# Designing a minibinder against a spore coat protein U domain

The starting design is a 66-residue minibinder made of one long strand and two helices. Its target is a spore coat protein U domain-containing protein from Gammaproteobacteria. All structures and binding effects described here are computed, and none has been measured.

Target sequence: MKRLGILKKISLLLCGCWVCVPTQACTIGSVSESLLQISAQYRSQTATSFNVHCDRGYSIQFSSRNLRDKHGSSFVSNGTHRLRTSMSIMGAKNNLWNTPIEGQTSASGHKYSVAVQLDEQPSLTTPAGRYTDELYVNLLF

Starting binder sequence: NHERERIRIRLQLFTSEQFRRMIRFVIRLLRSGKLSKKERKEMERILKILYINLKYAEASEAQEDD

The binder's strand, N1 to L13, runs antiparallel to target residues G129 to F141 and also forms backbone hydrogen bonds with target S34, L36 and I38 on its other edge. The helices rest against the target loop around L124 to A128. Each variant is made from, and compared with, the working design, meaning the best so far. Residues belong to the binder unless identified as the target's.

1. F14Y adds a hydroxyl to a loop residue just past the strand, where phenylalanine grazes target A128 and G129. Predicted binding is essentially unchanged, and F14 stays. The tyrosine brushes target P122 and S123 instead, apparently trading one marginal contact for another.

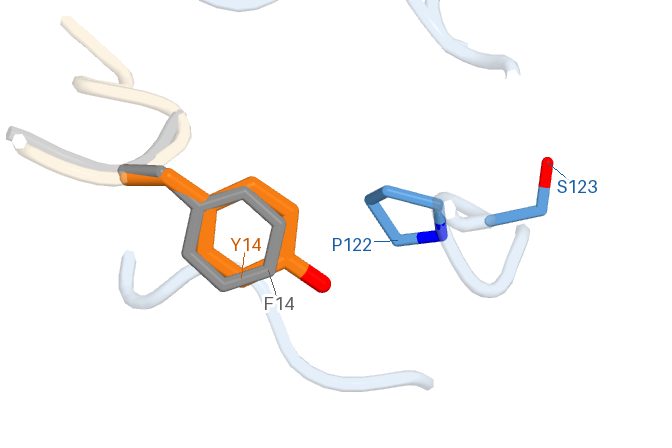
F14Y near target P122 and S123, with the old side chain gray, the new one orange and target residues blue, as in all close-ups. Each close-up shows one of several predicted models, with close polar atoms joined by dashes; the text follows the consensus of the predictions, so the two can differ.

2. E3V, E5L, I7V and R8Y all alter the strand. E3 lies against target T27, I28 and L139, E5 against target I28 and V31, and I7 against target V31, S34, L36, T48 and L135; R8 binds through its backbone. The variant comes out level in the prediction and is not kept. V3 reaches target F141, L5 target F50 and V137, and Y8 target E134, while target T27 slips from position 3 and V31 from position 7. The backbone pairing persists, which may matter more than the added hydrophobic surface.

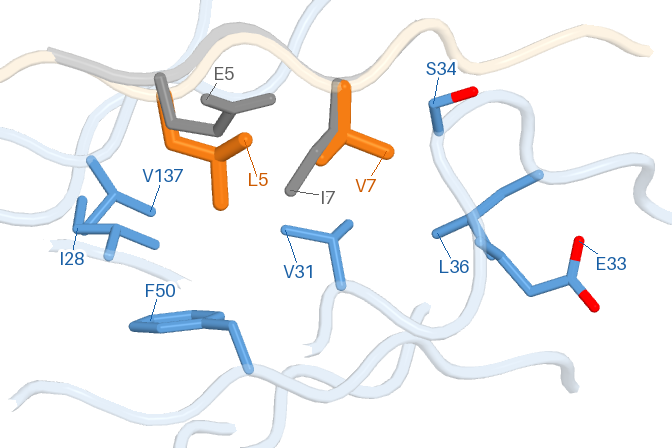
I7V and E5L with target I28, V31, F50 and V137 among the residues shown.

3. E3V now appears alone, replacing the glutamate beside target T27, I28 and L139. The predicted effect is neutral, so E3 remains. Valine exchanges target T27 for F141 and keeps the backbone bond to target L139, suggesting that this position does not require a negative charge.

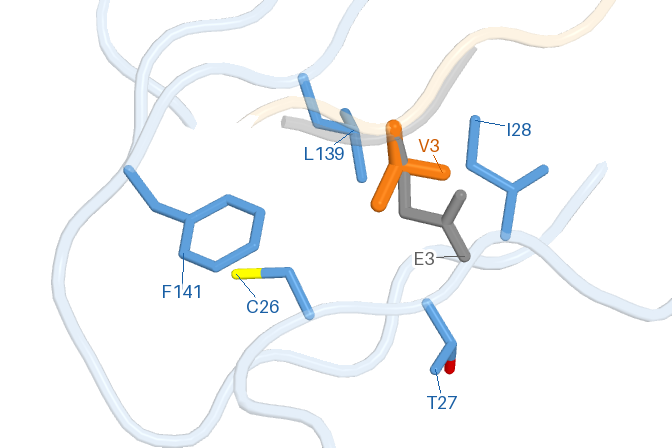
E3V beside target T27, I28, L139 and F141.

4. H2F, I7M and R10E are combined. H2 touches target L140, I7 sits among target V31, L36, T48 and L135, and R10 lies close to the like charge of target R130. Affinity is expected to stay about the same, and the working design stands. F2 adds target N138, M7 exchanges target L36 for F50, and E10 forms a salt bridge with target R130. That bridge looks attractive, but it may be worth little in competition with water, or be offset by the other substitutions.

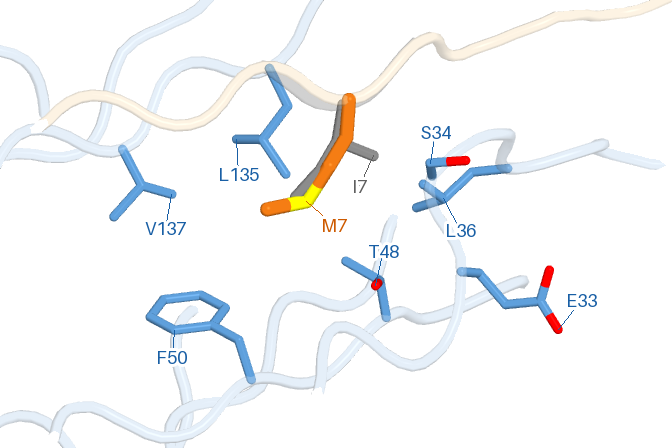
I7M among target L36, T48, F50 and L135.

5. E3G removes the side chain beside target T27, I28 and L139. It comes with F19N in the first helix and A57R in the second, where F19 rests on target A128 and A57 only skims it. The prediction barely moves, and none is retained. G3 keeps just its backbone bond, N19 loses steady contact, and N53 loses its hydrogen bonds to the target. R57 bonds to the backbone of target T126, perhaps compensating in part.

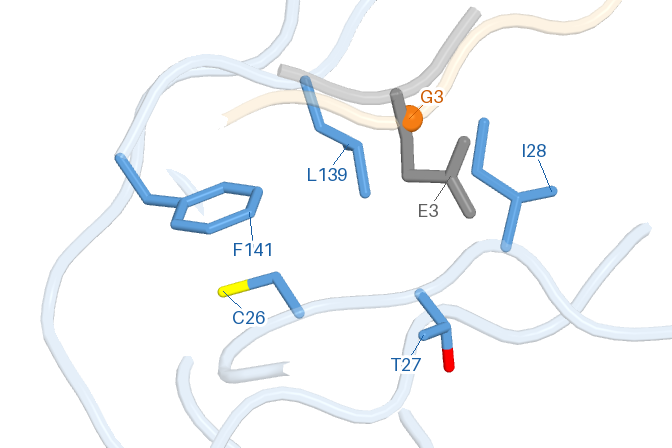
E3G near target T27, I28 and L139.

6. L11R puts a charge on the strand where leucine nestles among target I38, A40, L83, L118 and Y131. This substitution is predicted to diminish binding and is discarded. Arginine hydrogen-bonds to the backbone of target I38 but no longer lies against target L83, L118 or Y131, and I7 and I9 both lose target L36. A charged group is costly to bury, so it probably cannot fill this hydrophobic pocket as leucine does.

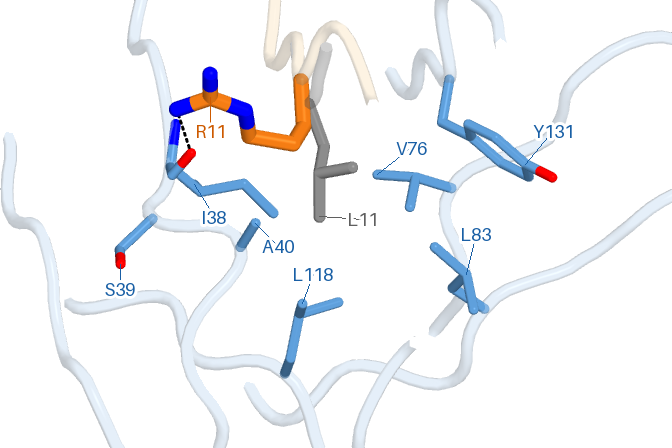
L11R with target I38, A40, L83, L118 and Y131.

7. N1V, I9R, A57V and S60W span the strand and second helix. N1 pairs with target F141, and I9 fits among target L36, I38, V116 and D133. A57 skims target A128, while S60 touches target G129 and bonds to the backbone of target R130. The variant falls far behind in the prediction and is dropped. No reliable bound arrangement emerges, so new contacts cannot be read. Arginine in the largely hydrophobic site at position 9 is a plausible cause, though the bulky W60 or the valines could contribute.

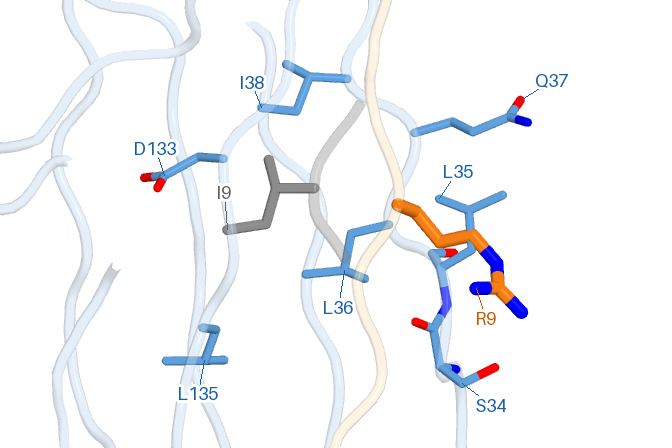
I9R, laid onto the working design's pose, near target L36, I38, D133 and L135.

8. L11M returns to the leucine enclosed by target I38, A40, L83, L118 and Y131. Predicted affinity holds steady, and leucine is retained. Methionine reaches all the same residues. Together with L11R, this suggests that the pocket needs a nonpolar occupant but allows some freedom of shape.

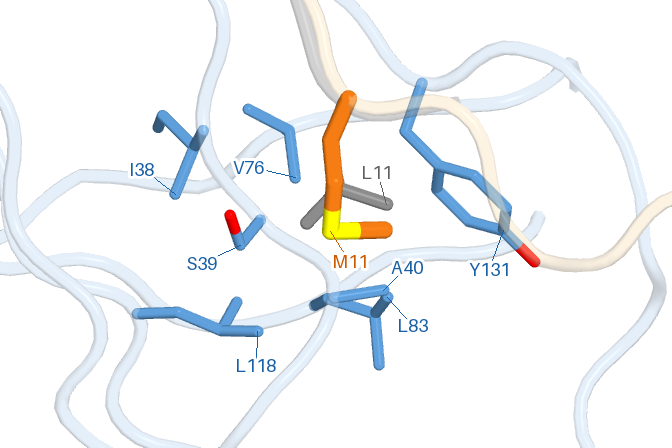
L11M among target I38, A40, L83, L118 and Y131.

9. H2E changes the residue lying on target L140, near the start of the strand. There is no appreciable predicted effect, so H2 stays. Glutamate keeps that contact and adds a hydrogen bond to target N138. With phenylalanine also tolerated in variant 4, this position seems undemanding.

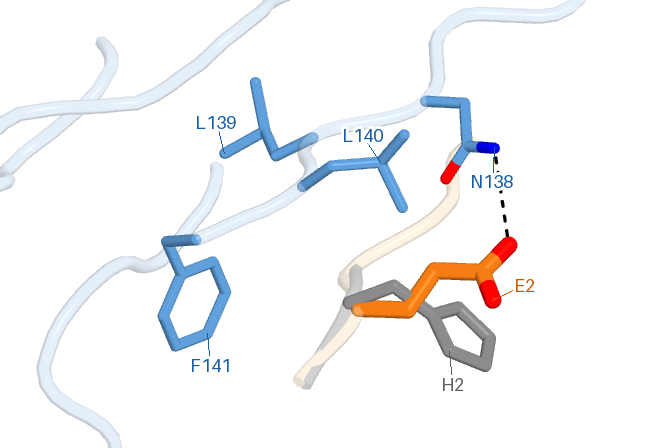
H2E beside target N138 and L140.

10. I9V shortens the side chain among target L36, I38, V116 and D133, while N53Q and S60D alter the second helix. N53 bonds to the backbone of target L124 and A128, and S60 to that of target R130. The combination is predicted to boost binding and becomes the working design. V9 keeps its neighbors and adds target L135, although I7 loses that residue and target S34. The longer Q53 also bonds to the backbone of target T126 and lies against target P127, and D60 forms a salt bridge with target R130. Firmer anchoring of the helix is a reasonable explanation, but the substitutions' shares cannot be separated.

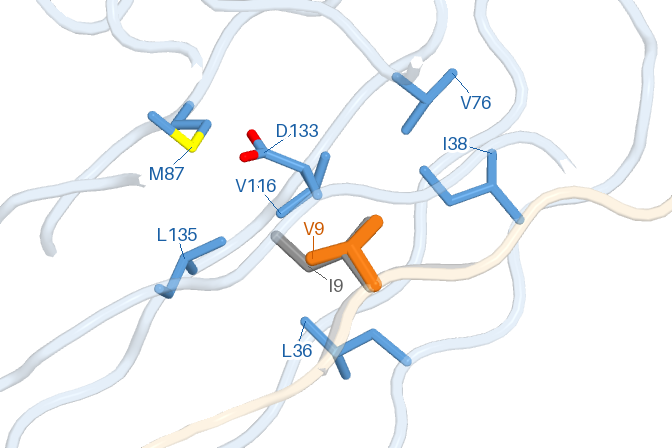
I9V among target L36, I38, V116, D133 and L135.

11. E64P replaces a glutamate in the binder's tail that leans on target R130. The predicted effect is positive, and the proline is carried forward. P64 itself makes only light contact with target R130, but the backbone of Q63 now hydrogen-bonds to that residue. Farther away, E3 gains a bond to the backbone of target I28, and F14 takes over from L13 against target A128. Proline restricts backbone rotation, so it may help by holding the tail in a useful shape.

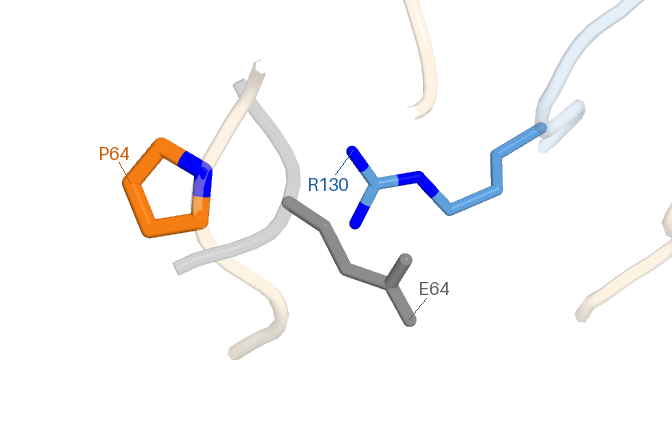
E64P next to target R130.

12. R6Q and L13I in the strand accompany L50I and Y56F in the second helix. R6 forms a salt bridge with target E134, and L13 lies against target P122, T126 and Y131. L50 touches target L124, and Y56 covers target P127 and A128. These changes are expected to reduce affinity and are not adopted. Q6 offers a neutral hydrogen bond in place of the bridge, and I50 loses steady contact. I13 takes target A128 from F14, while F56 keeps the tyrosine's contacts. The lost charge pair and looser contact with the target loop are both possible causes.

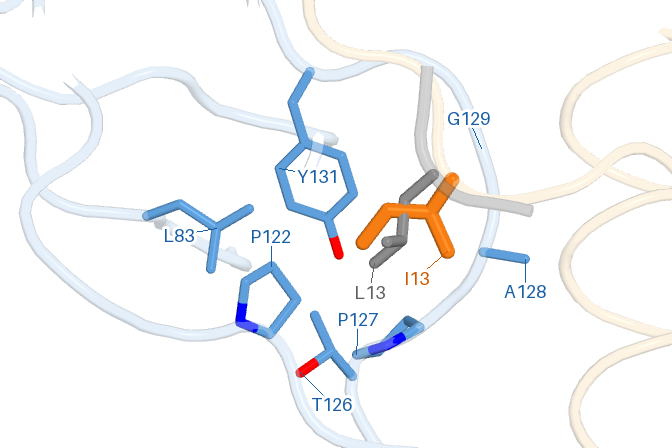
L13I among target P122, T126, A128 and Y131.

13. E3K, R8T and Q53L come together. E3 touches target T27, I28 and L139, R8 pairs with the backbone of target S34 and L36, and Q53 bonds to that of target L124, T126 and A128. The predicted effect is strongly negative, so the working design is unchanged. K3 turns from target T27 and I28 to Q24, and T8 gains a hydrogen bond to target E134. L53, lacking a polar group, only grazes target L124, and F19, I49 and L50 also lose contacts with that loop. Loss of the glutamine's bonds is a likely contributor, although variant 5 tolerates losing those of N53, and the other substitutions may share responsibility.

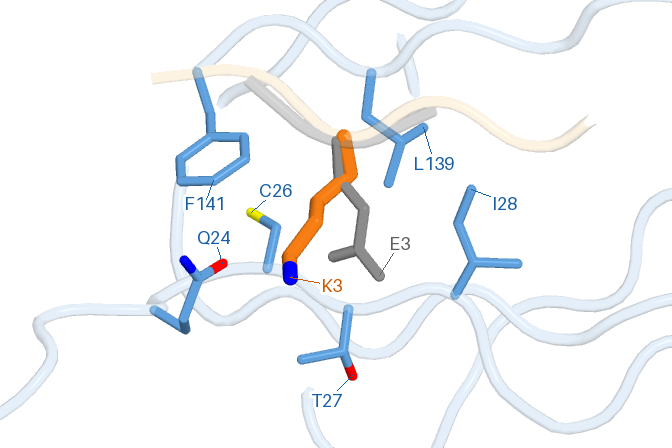
E3K near target Q24, T27, I28 and L139.

14. F14Y is tried again, with Q18F, F19L and F25Y in the first helix. F14 and F19 both rest on target A128, whereas Q18 and F25 have no lasting target contact. The variant comes out ahead in the prediction and becomes the working design. Y14 now hydrogen-bonds to the backbone of target S123 and lies against target L124 and A128. L19 barely reaches the target, F18 and Y25 stay clear, and L50 loses target L124. Since F14Y alone is neutral in the starting design, any benefit from it probably depends on the accompanying or earlier substitutions.

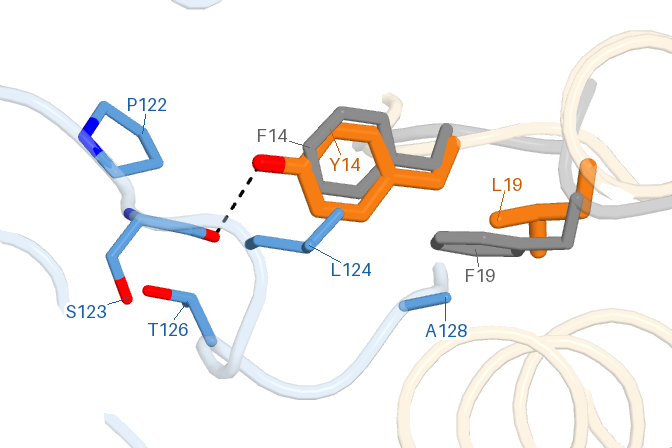
F14Y and F19L near target S123, L124 and A128.

15. R4I replaces a strand arginine lying across target Y136 and N138. Predicted binding is much the same, and R4 is kept. Isoleucine touches only target N138, and P64 loses a backbone hydrogen bond to target R130 that it makes in the working design. Neither lost contact appears essential.

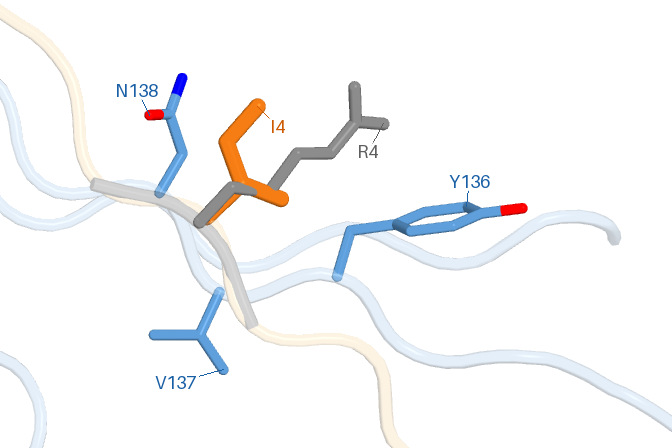
R4I beside target Y136 and N138.

16. V9H, Y14M and I49Q alter the strand, loop and second helix. V9 sits among target L36, I38, V116, D133 and L135, Y14 bonds to target S123, and I49 rests on target L124 and T125. The variant is expected to reduce affinity sharply and is rejected. The binder shifts: H9 loses target I38 and V116 and the backbone bond to target D133, and N1 no longer pairs with target F141. M14 makes only glancing contacts, and Q49 no steady ones. As with I9R, a larger polar residue may be unable to occupy position 9, though neither is tested alone.

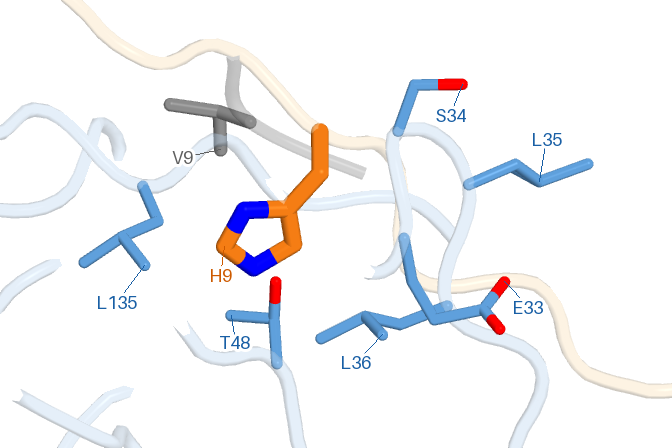
V9H, with the old binder laid onto the new pose, near target S34, L36, T48 and L135.

The best design overall is variant 14, which carries I9V, F14Y, Q18F, F19L, F25Y, N53Q, S60D and E64P. It comes out far ahead of the starting design in the prediction, with a confidently modelled interface.

Final binder sequence: NHERERIRVRLQLYTSEFLRRMIRYVIRLLRSGKLSKKERKEMERILKILYIQLKYAEADEAQPDD

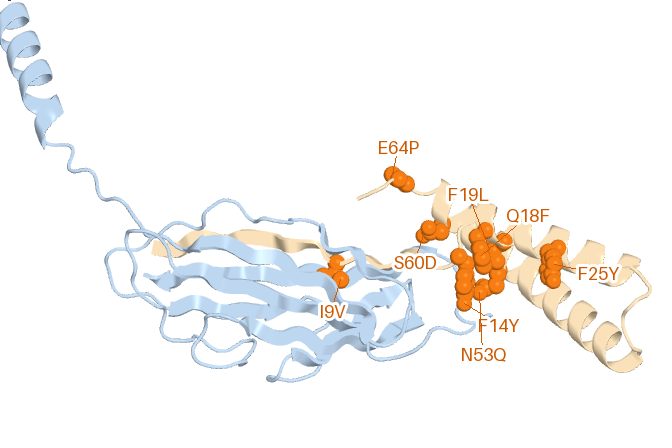
The final complex, with the target pale blue, the binder pale orange and the side chains that differ from the start as orange spheres.

For this target, the predictions favor a strand with continuous backbone pairing and nonpolar side chains at positions 7, 9, 11 and 13. Position 7 accepts isoleucine, valine or methionine, position 9 valine or isoleucine, and position 11 leucine or methionine. Position 13 is best left as leucine, and R6 opposite target E134. Positions 2 to 5 appear more forgiving.

Beyond the strand, the favored design holds the target's S123 to A128 loop with hydrogen bonds from Y14 and Q53 and nonpolar contact from I49. An acidic residue at 60 meets target R130, with proline at 64 nearby. The predictions argue against arginine at 11 and, less certainly because the substitutions come in groups, against large polar residues at 9 or a nonpolar residue at 53.